Redesigning a minibinder against a PTS sugar transporter subunit IIB

A methionine, the second of an adjacent pair, sits midway along a helical stretch of the target, the PTS sugar transporter subunit IIB from Atopobiaceae. The sequence used may represent just one domain of that protein.

Target: MYKALVVCKAGMGSSMMLKIKADQVIKENGFPIITQHGSLDDIDSFGGDLILTQADFADKIEHPKAYVASVDSILNKDEIKKALEGFLATKDWKPSEQ

Starting binder, a helical minibinder of 75 residues: MNFFERIIKRLERKYRRVENKADEEERELFIGAMAYLEETYELQKRRGGRLSKKELKMFLEVAEEARDLLKKIEN

The predicted pose of the binder on its target:
Amino acid sequence: MYKALVVCKAGMGSSMMLKIKADQVIKENGFPIITQHGSLDDIDSFGGDLILTQADFADKIEHPKAYVASVDSILNKDEIKKALEGFLATKDWKPSEQ
Amino acid sequence: MNFFERIIKRLERKYRRVENKADEEERELFIGAMAYLEETYELQKRRGGRLSKKELKMFLEVAEEARDLLKKIEN
């Protein structure tokens, strides 16, 4: 299971909404990802694998290890799915097998 | 009462009528949506009553999501 931090520039409301939509996409597609939402202050201490954020903010995120994925719309499940698939492609994960 | 406040207040009032029917996921989604709307309204006030076109569009989309959620909770 990969760990994702969901963070948005606007604050906790945006990250909560993005996390909830991302969790729906993860469940629907069987992605091996666990999410938590947080603030900008949580980025430096985050020890996980993925940061999911808004595209307007993605350029401002610096993390030594985590993959940074972004969406333009925090409500668009197709965008969220594609962002998560982009991360998983870097990990050699394959859906629903052995 | 201004446009943003009217929308927020109407959504809160509707939610209070149906909140005991909401499951945990629905409750969390509504709370998140309202936090976003409130944050955007605070930004609008800080800017002397102005929002960008993108910010206004997103406010309206989040409000619509909240409205649709309340309809689903109610039946």
């Amino acid at each position: 299971m990969y760990k994702a931090l969901v963070v948005c520039k606007a604050g906790m409301g945006s990250s909560m909404m993005l996390k909830i939509k991302a969790d729906q996409v993860i469940k629907e597609n069987g992605f091996p990802i666990i999410t938590q939402h947080g603030s900008l202050d949580d980025i430096d201490s985050f020890g996980g694998d993925l940061i999911l954020t808004q595209a307007d903010f993605a350029d401002k995120i610096e993390h030594p290890k985590a993959y940074v994925a972004s969406v333009d719309s925090i409500l668009n499940k197709d965008e969220i799915k594609k962002a998560l698939e982009g991360f998983l492609a870097t990990k050699d994960w394959k859906p629903s097998e052995q | 009462m201004n446009f943003f406040e009217r929308i927020i207040k109407r959504l809160e009032r509707k939610y209070r009528r149906v909140e005991n029917k909401a499951d945990e996921e629905e409750r969390e989604l509504f709370i998140g949506a309202m936090a976003y709307l409130e944050e955007t309204y605070e930004l609008q006030k800080r800017r002397g009553g102005r929002l960008s076109k993108k910010e206004l569009k997103m406010f309206l989309e989040v409000a619509e999501e909240a409205r649709d959620l309340l309809k689903k909770i109610e039946n």

That methionine is the target's M17. The site around it takes in the helical M12, G13, S14, M16, K19, I20 and K21, the strand residue H37, and the loop residues A10, G11, S73, I74 and L75. All structures and binding outcomes here were computed, and none was measured. A script chose the substitutions, applying each set to the best design so far, the baseline. Substituted positions always belong to the binder.

Trial 1 made A33Q and Y36F in helix 2, and in a word the prediction was better. The starting design had no reliable placement, but now Q33 lay against the target's M17 and F36 against G13, M17 and I74. Removing the tyrosine hydroxyl may have suited this nonpolar patch, though either substitution could have been responsible. Both were carried forward.

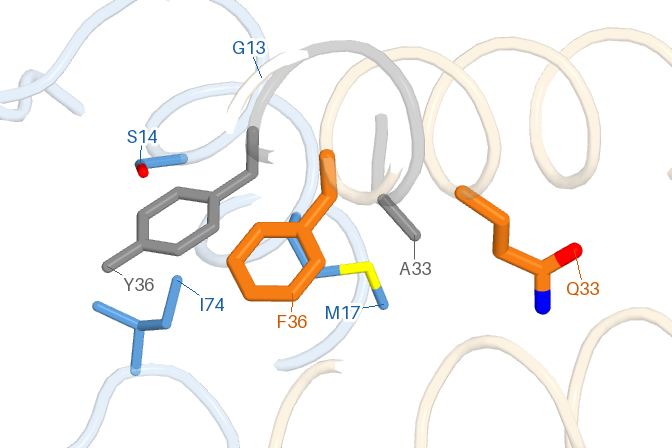
Y36F and A33Q beside target G13, S14, M17 and I74, with old side chains gray, new ones orange and target residues blue. Each close-up shows one of several predicted models, with close polar atoms joined by dashes; a bond that most other predictions lack is treated as absent in the text.

For trial 2, with E28Y and A35M, predicted binding strength fell sharply. E28 had grazed the target's I20, and A35 its G13 and M16; the variant had no trustworthy pose. Methionine may have been too long for a position facing the target's helix, but tyrosine added bulk too.

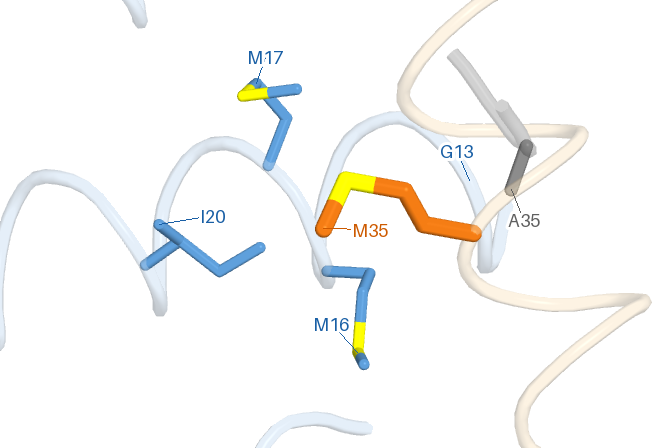
A35M with target G13, M16, M17 and I20.

Following L29K, A35I, F36V and E65A in trial 3, the target was predicted to be bound less well than by the baseline. No placement was convincing. The substitutions put a charge where L29 had met the target's I20, enlarged A35, removed the ring lying on M17 and I74, and deleted the acid in E65's salt bridge to K21. Any of these could have hurt.

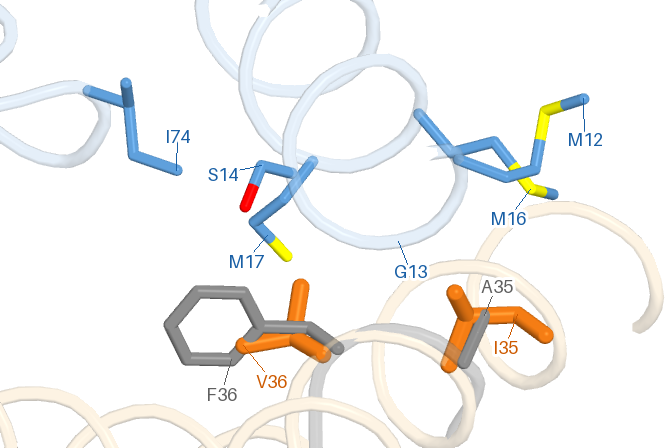
A35I and F36V laid onto the baseline pose, with target G13, M16, M17 and I74.

Predicted affinity after trial 4, E39Y with K54Q, was greatly reduced, and the pose became uncertain. E39 had nestled against the target's G11 and G13, hydrogen bonding to the backbone of G13 and S14 and to the serine side chain. A tyrosine ring would struggle to reproduce that geometry. K54, in helix 3, had hydrogen bonded to the backbone of the target's D72.

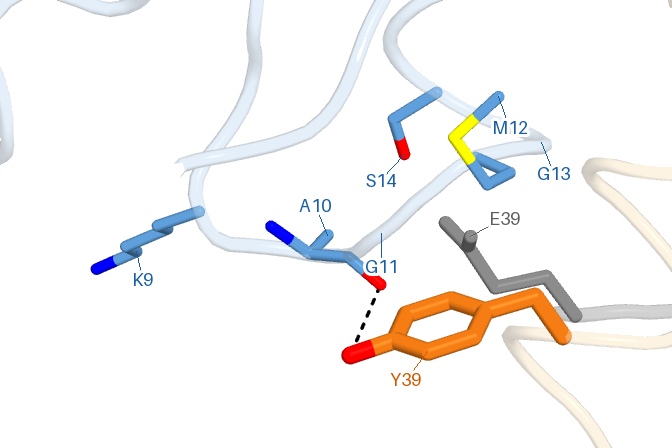
E39Y with target G11, M12, G13 and S14.

Trial 5 tried L29Y and E61Q, and I would sum up the prediction as much worse. L29 had rested on the target's I20 and E61 on L75, but the variant could not be placed reliably. I suspect the tyrosine, since trading glutamate for glutamine hardly alters shape.

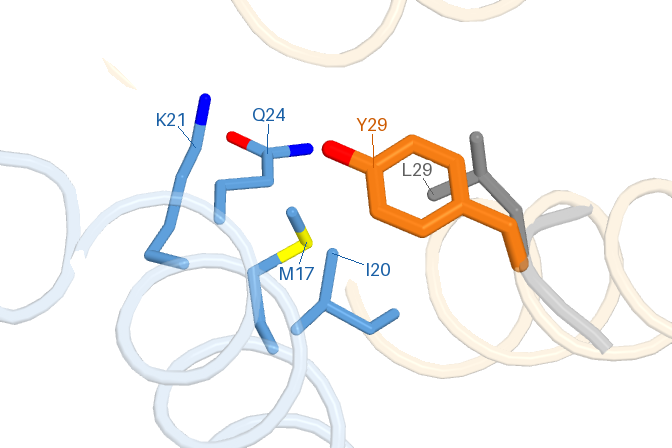
L29Y laid onto the baseline pose, with target M17, I20, K21 and Q24.

With F36K and M58S in trial 6, modelled binding weakened, and no dependable pose emerged. Lysine brought a charge to the spot where F36 had covered the target's G13, M17 and I74, and burying a charge is costly. Serine also shortened the side chain that had leaned on L75.

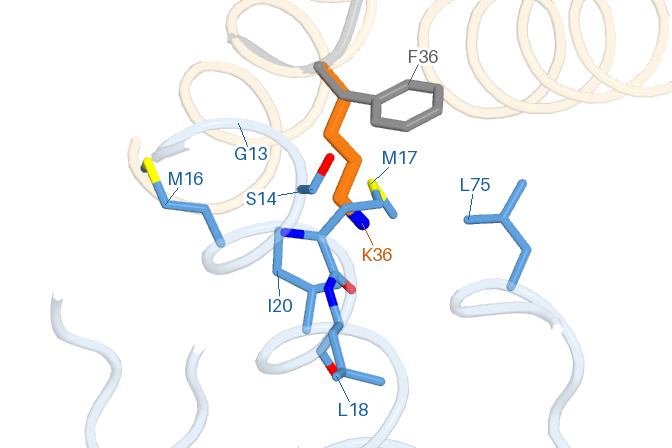
F36K laid onto the baseline pose, with target G13, S14, M17 and L75.

After L29Y and M58E in trial 7, the target was expected to be held far more weakly than by the baseline. The contacts of L29 with the target's I20 and M58 with L75 gave way to an undetermined arrangement. L29Y had now fared badly with different partners, suggesting that the ring fitted poorly there.

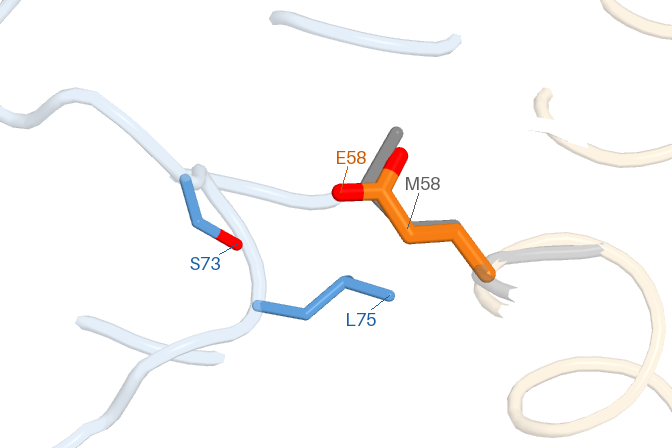
M58E laid onto the baseline pose, with target S73 and L75.

Computed affinity after E39D and E61D, in trial 8, was reduced, with no credible pose. Both substitutions kept the charge while removing a methylene. Aspartate may have fallen short of the target's G13 and S14 at position 39, or of L75 at position 61.

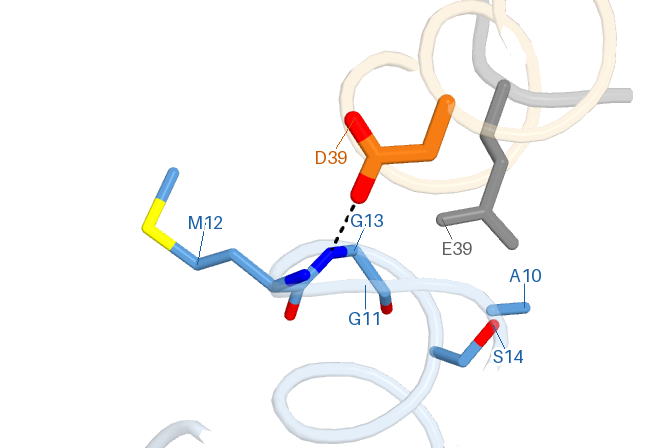
E39D with target G11, M12, G13 and S14.

Trial 9 paired E39Y with K54I, and the predicted verdict was far worse. As in trial 4, the groups hydrogen bonding to the target's G13, S14 and D72 were replaced, and the binder found no settled position. Because both trials also changed K54, neither isolated the tyrosine.

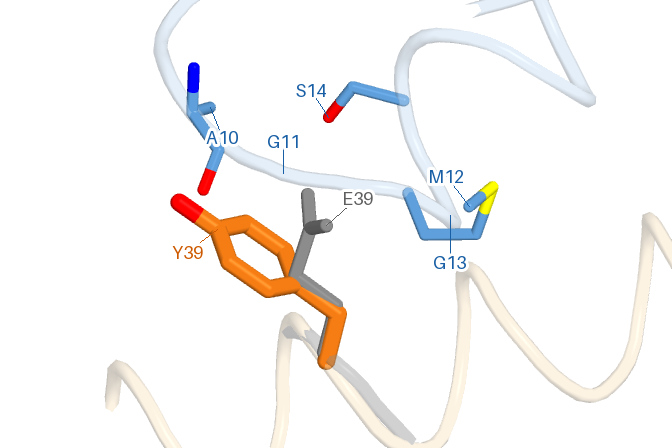
E39Y laid onto the baseline pose, with target G11, M12, G13 and S14.

For trial 10, combining I31H, E38R, E39Q and E61Q, predicted binding strength held about level. Q39 preserved the glutamate's packing and hydrogen bonds around the target's G11, G13 and S14, implying that reach and shape mattered more than charge. Q61 still lay on L75, H31 lost a faint touch on M16, and position 38 had no lasting contact either way. The baseline was kept.

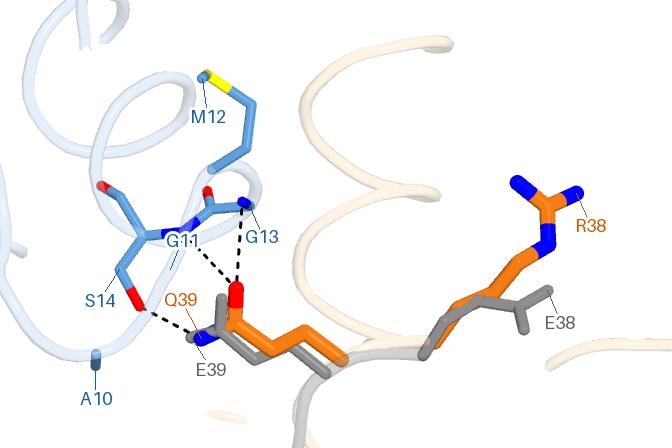
E39Q and E38R with target G11, M12, G13 and S14.

Following E28L and V62K in trial 11, the target was predicted to be bound less tightly than by the baseline, without a reliable pose. E28 had only skimmed the target's I20, whereas V62 had sat against M17 and L75. A long, charged lysine between those hydrophobic side chains seemed the likelier problem.

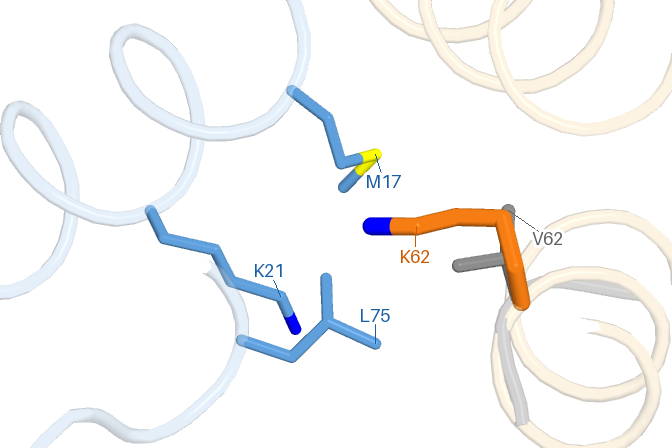
V62K laid onto the baseline pose, with target M17, K21 and L75.

Predicted affinity after trial 12, E39Q with M58D, was improved. Q39 again kept the hydrogen bonds to the target's G13 and S14, and D58 lay against L75 as methionine had. Elsewhere, K54 lost its hydrogen bond to D72. The contacts did not explain the gain, but they suggested that this bond was dispensable, pointing to E39Y in trials 4 and 9. Both substitutions entered the baseline.

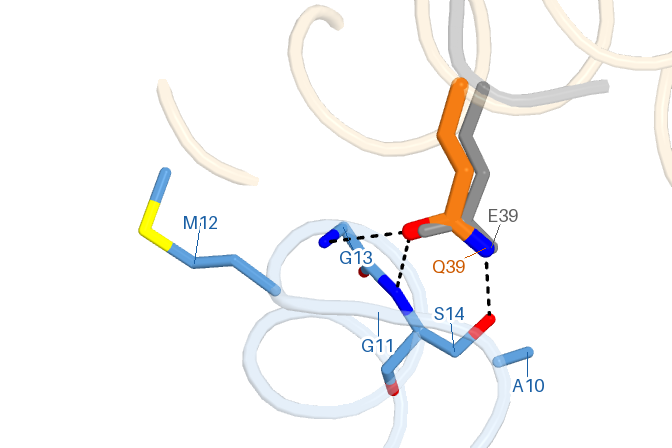
E39Q with target G11, M12, G13 and S14.

Trial 13 made G32Y and E61K, and the prediction came out much worse. G32 had sat just within reach of the target's G13, M16 and I20. The binder now adopted a different pose, with Y32 on M17 and K61 no longer holding L75. Glycine probably allowed the helices a close approach that a ring prevented.

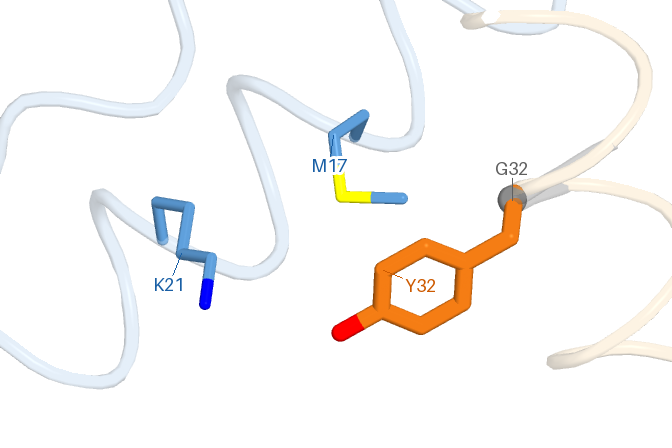
G32Y with target M17 and K21, the old binder laid onto the new pose.

With G32V and Q33M in trial 14, modelled binding strength dropped steeply, and the placement was unresolved. Q33 had been only lightly touching the target's M17 and I20, a surface that should suit methionine chemically. I would sooner blame valine, which branches right beside the backbone, where glycine had left room.

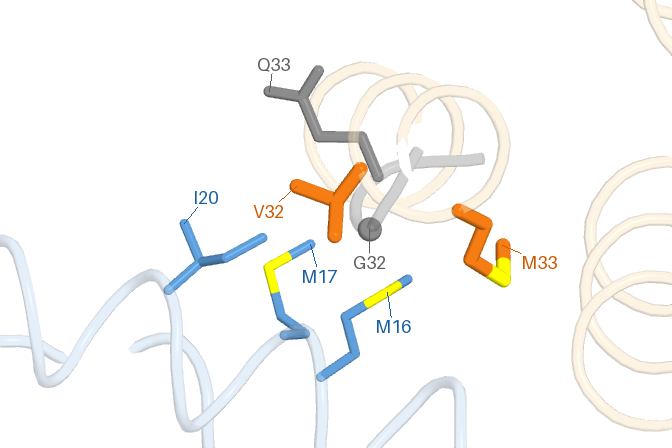
G32V and Q33M with target M16, M17 and I20.

After G32L and V62I in trial 15, the target was expected to be bound far less well than by the baseline. No convincing pose remained. Isoleucine was a modest enlargement of the valine against the target's M17 and L75; leucine was a large one opposite G13, M16 and I20. Every replacement of G32 had accompanied a large loss, consistent with crowding, although none was tested alone.

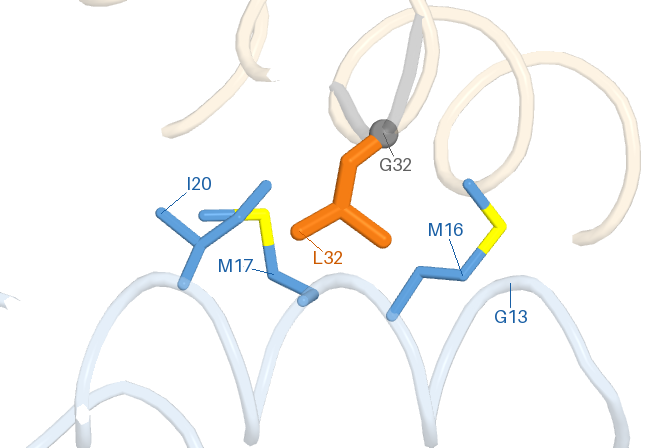
G32L laid onto the baseline pose, with target G13, M16, M17 and I20.

Computed affinity after E61M and E65Q, in trial 16, was sharply reduced, and the binder could not be confidently positioned. E61 had lain on the target's L75, while E65 had formed the salt bridge with K21. Glutamine cannot supply that charge pairing, a plausible cause, though the methionine may have contributed.

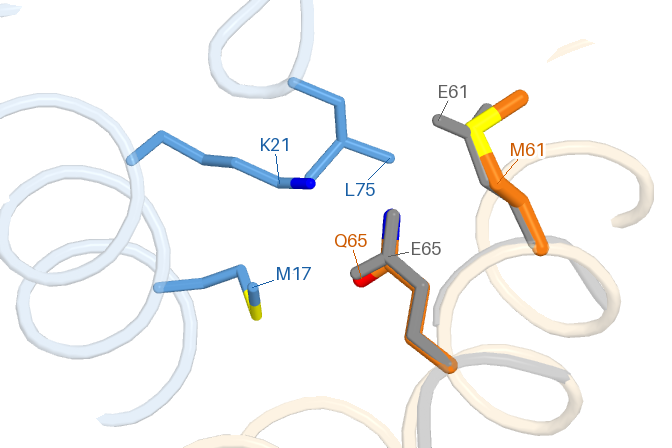
E65Q and E61M laid onto the baseline pose, with target M17, K21 and L75.

Trial 17 brought E28Y and I31K, and my word for the prediction would be better. E28 had no persistent contact in this baseline, whereas Y28 settled on the target's I20. K31 turned isoleucine's glancing touch on M16 into proper packing, presumably through its long aliphatic stem. Both were carried forward. The result also cast suspicion on A35M in trial 2, although the background had since changed.

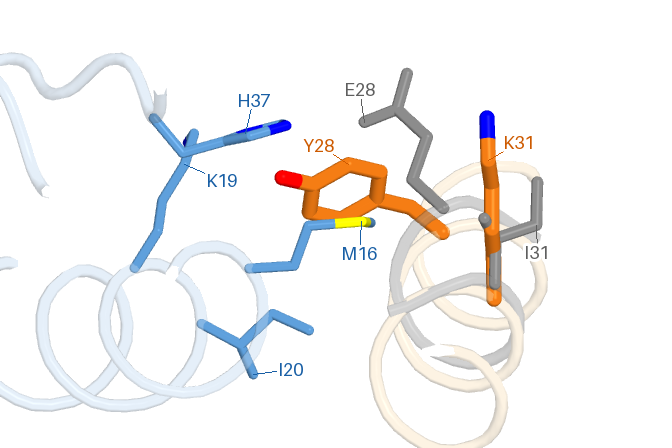
E28Y and I31K with target M16, K19, I20 and H37.

For trial 18, with E12Q in helix 1 and E38K in helix 2, predicted binding strength stayed much the same. Neither position engaged the target consistently before or after, which probably explains why changing their charges mattered so little. The baseline stood.

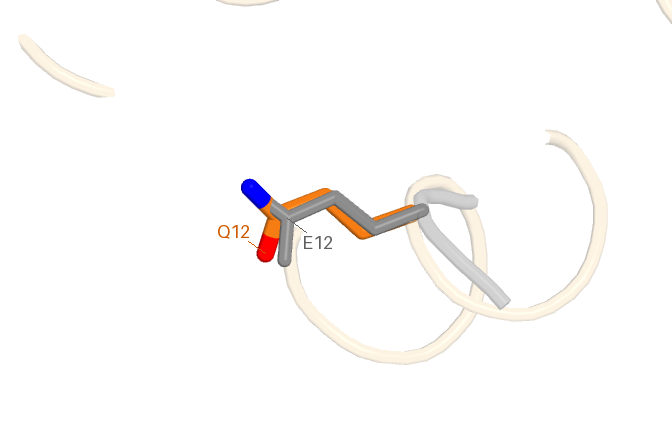
E12Q, with no target residue near enough to be drawn.

Following Y28F, L29I, Q44Y and E61Q in trial 19, the target was predicted to be bound far better than by the baseline. Where Y28 had rested only on the target's I20, F28 packed against M16, K19, I20 and H37; without the hydroxyl, the ring may have seated more fully. I29 kept the contact with I20, Q61 merely brushed K21 and L75, and position 44 stayed out of steady contact. F28 was the most visible change, but its contribution was not isolated. All four were kept.

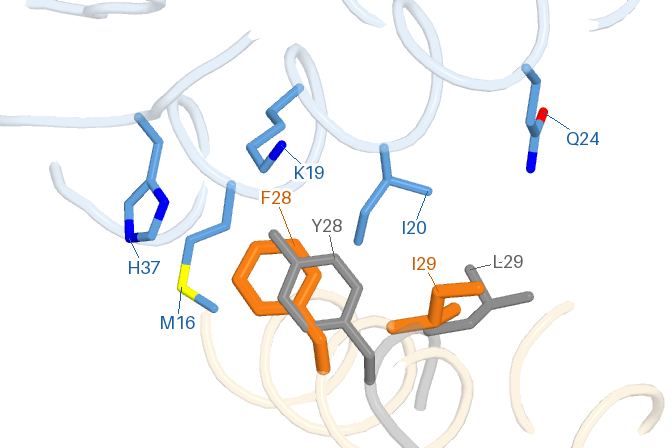
Y28F and L29I with target M16, K19, I20, Q24 and H37.

That design was the best of the run, with a confidently modelled interface and far better predicted binding than the start. It carried E28F, L29I, I31K, A33Q, Y36F, E39Q, Q44Y, M58D and E61Q.

Final binder: MNFFERIIKRLERKYRRVENKADEEERFIFKGQMAFLEQTYELYKRRGGRLSKKELKDFLQVAEEARDLLKKIEN

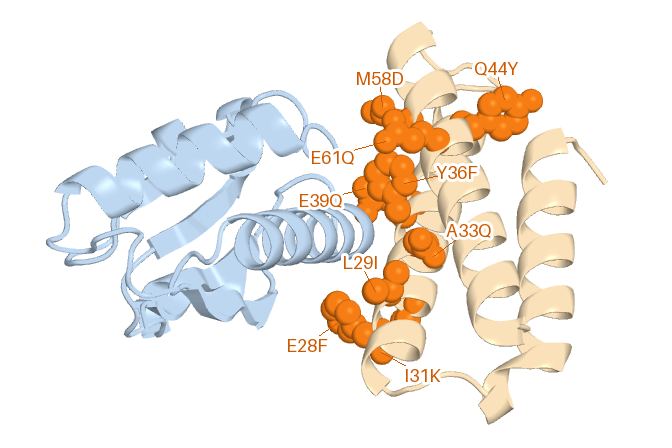
The whole final complex, with the target pale blue, the binder pale orange and side chains that differ from the start as orange spheres.

The predictions favored a binder whose helix 2 lay close along the target's methionine-rich helix. They favored phenylalanine at 28 against M16, K19, I20 and H37, and at 36 against G13, M17 and I74. Between these, they favored isoleucine or leucine at 29 on I20, a lysine at 31 reaching M16, and glutamine at 33 on M17. Position 39 did best with glutamine or glutamate, long enough to hydrogen bond to G13 and S14. In helix 3, the preferred arrangement had valine at 62 against M17 and L75, aspartate at 58 beside L75, and glutamate at 65 paired with K21.

Since substitutions always came in groups, the cautions are inferences. The predictions argued against enlarging G32 or A35, putting tyrosine at 29 or 39, shortening 39, placing lysine at 29, 36 or 62, and removing the acid at 65. They favored small residues where the helices approached closely, hydrophobic ones around them, and well-placed polar groups at the ends of the patch.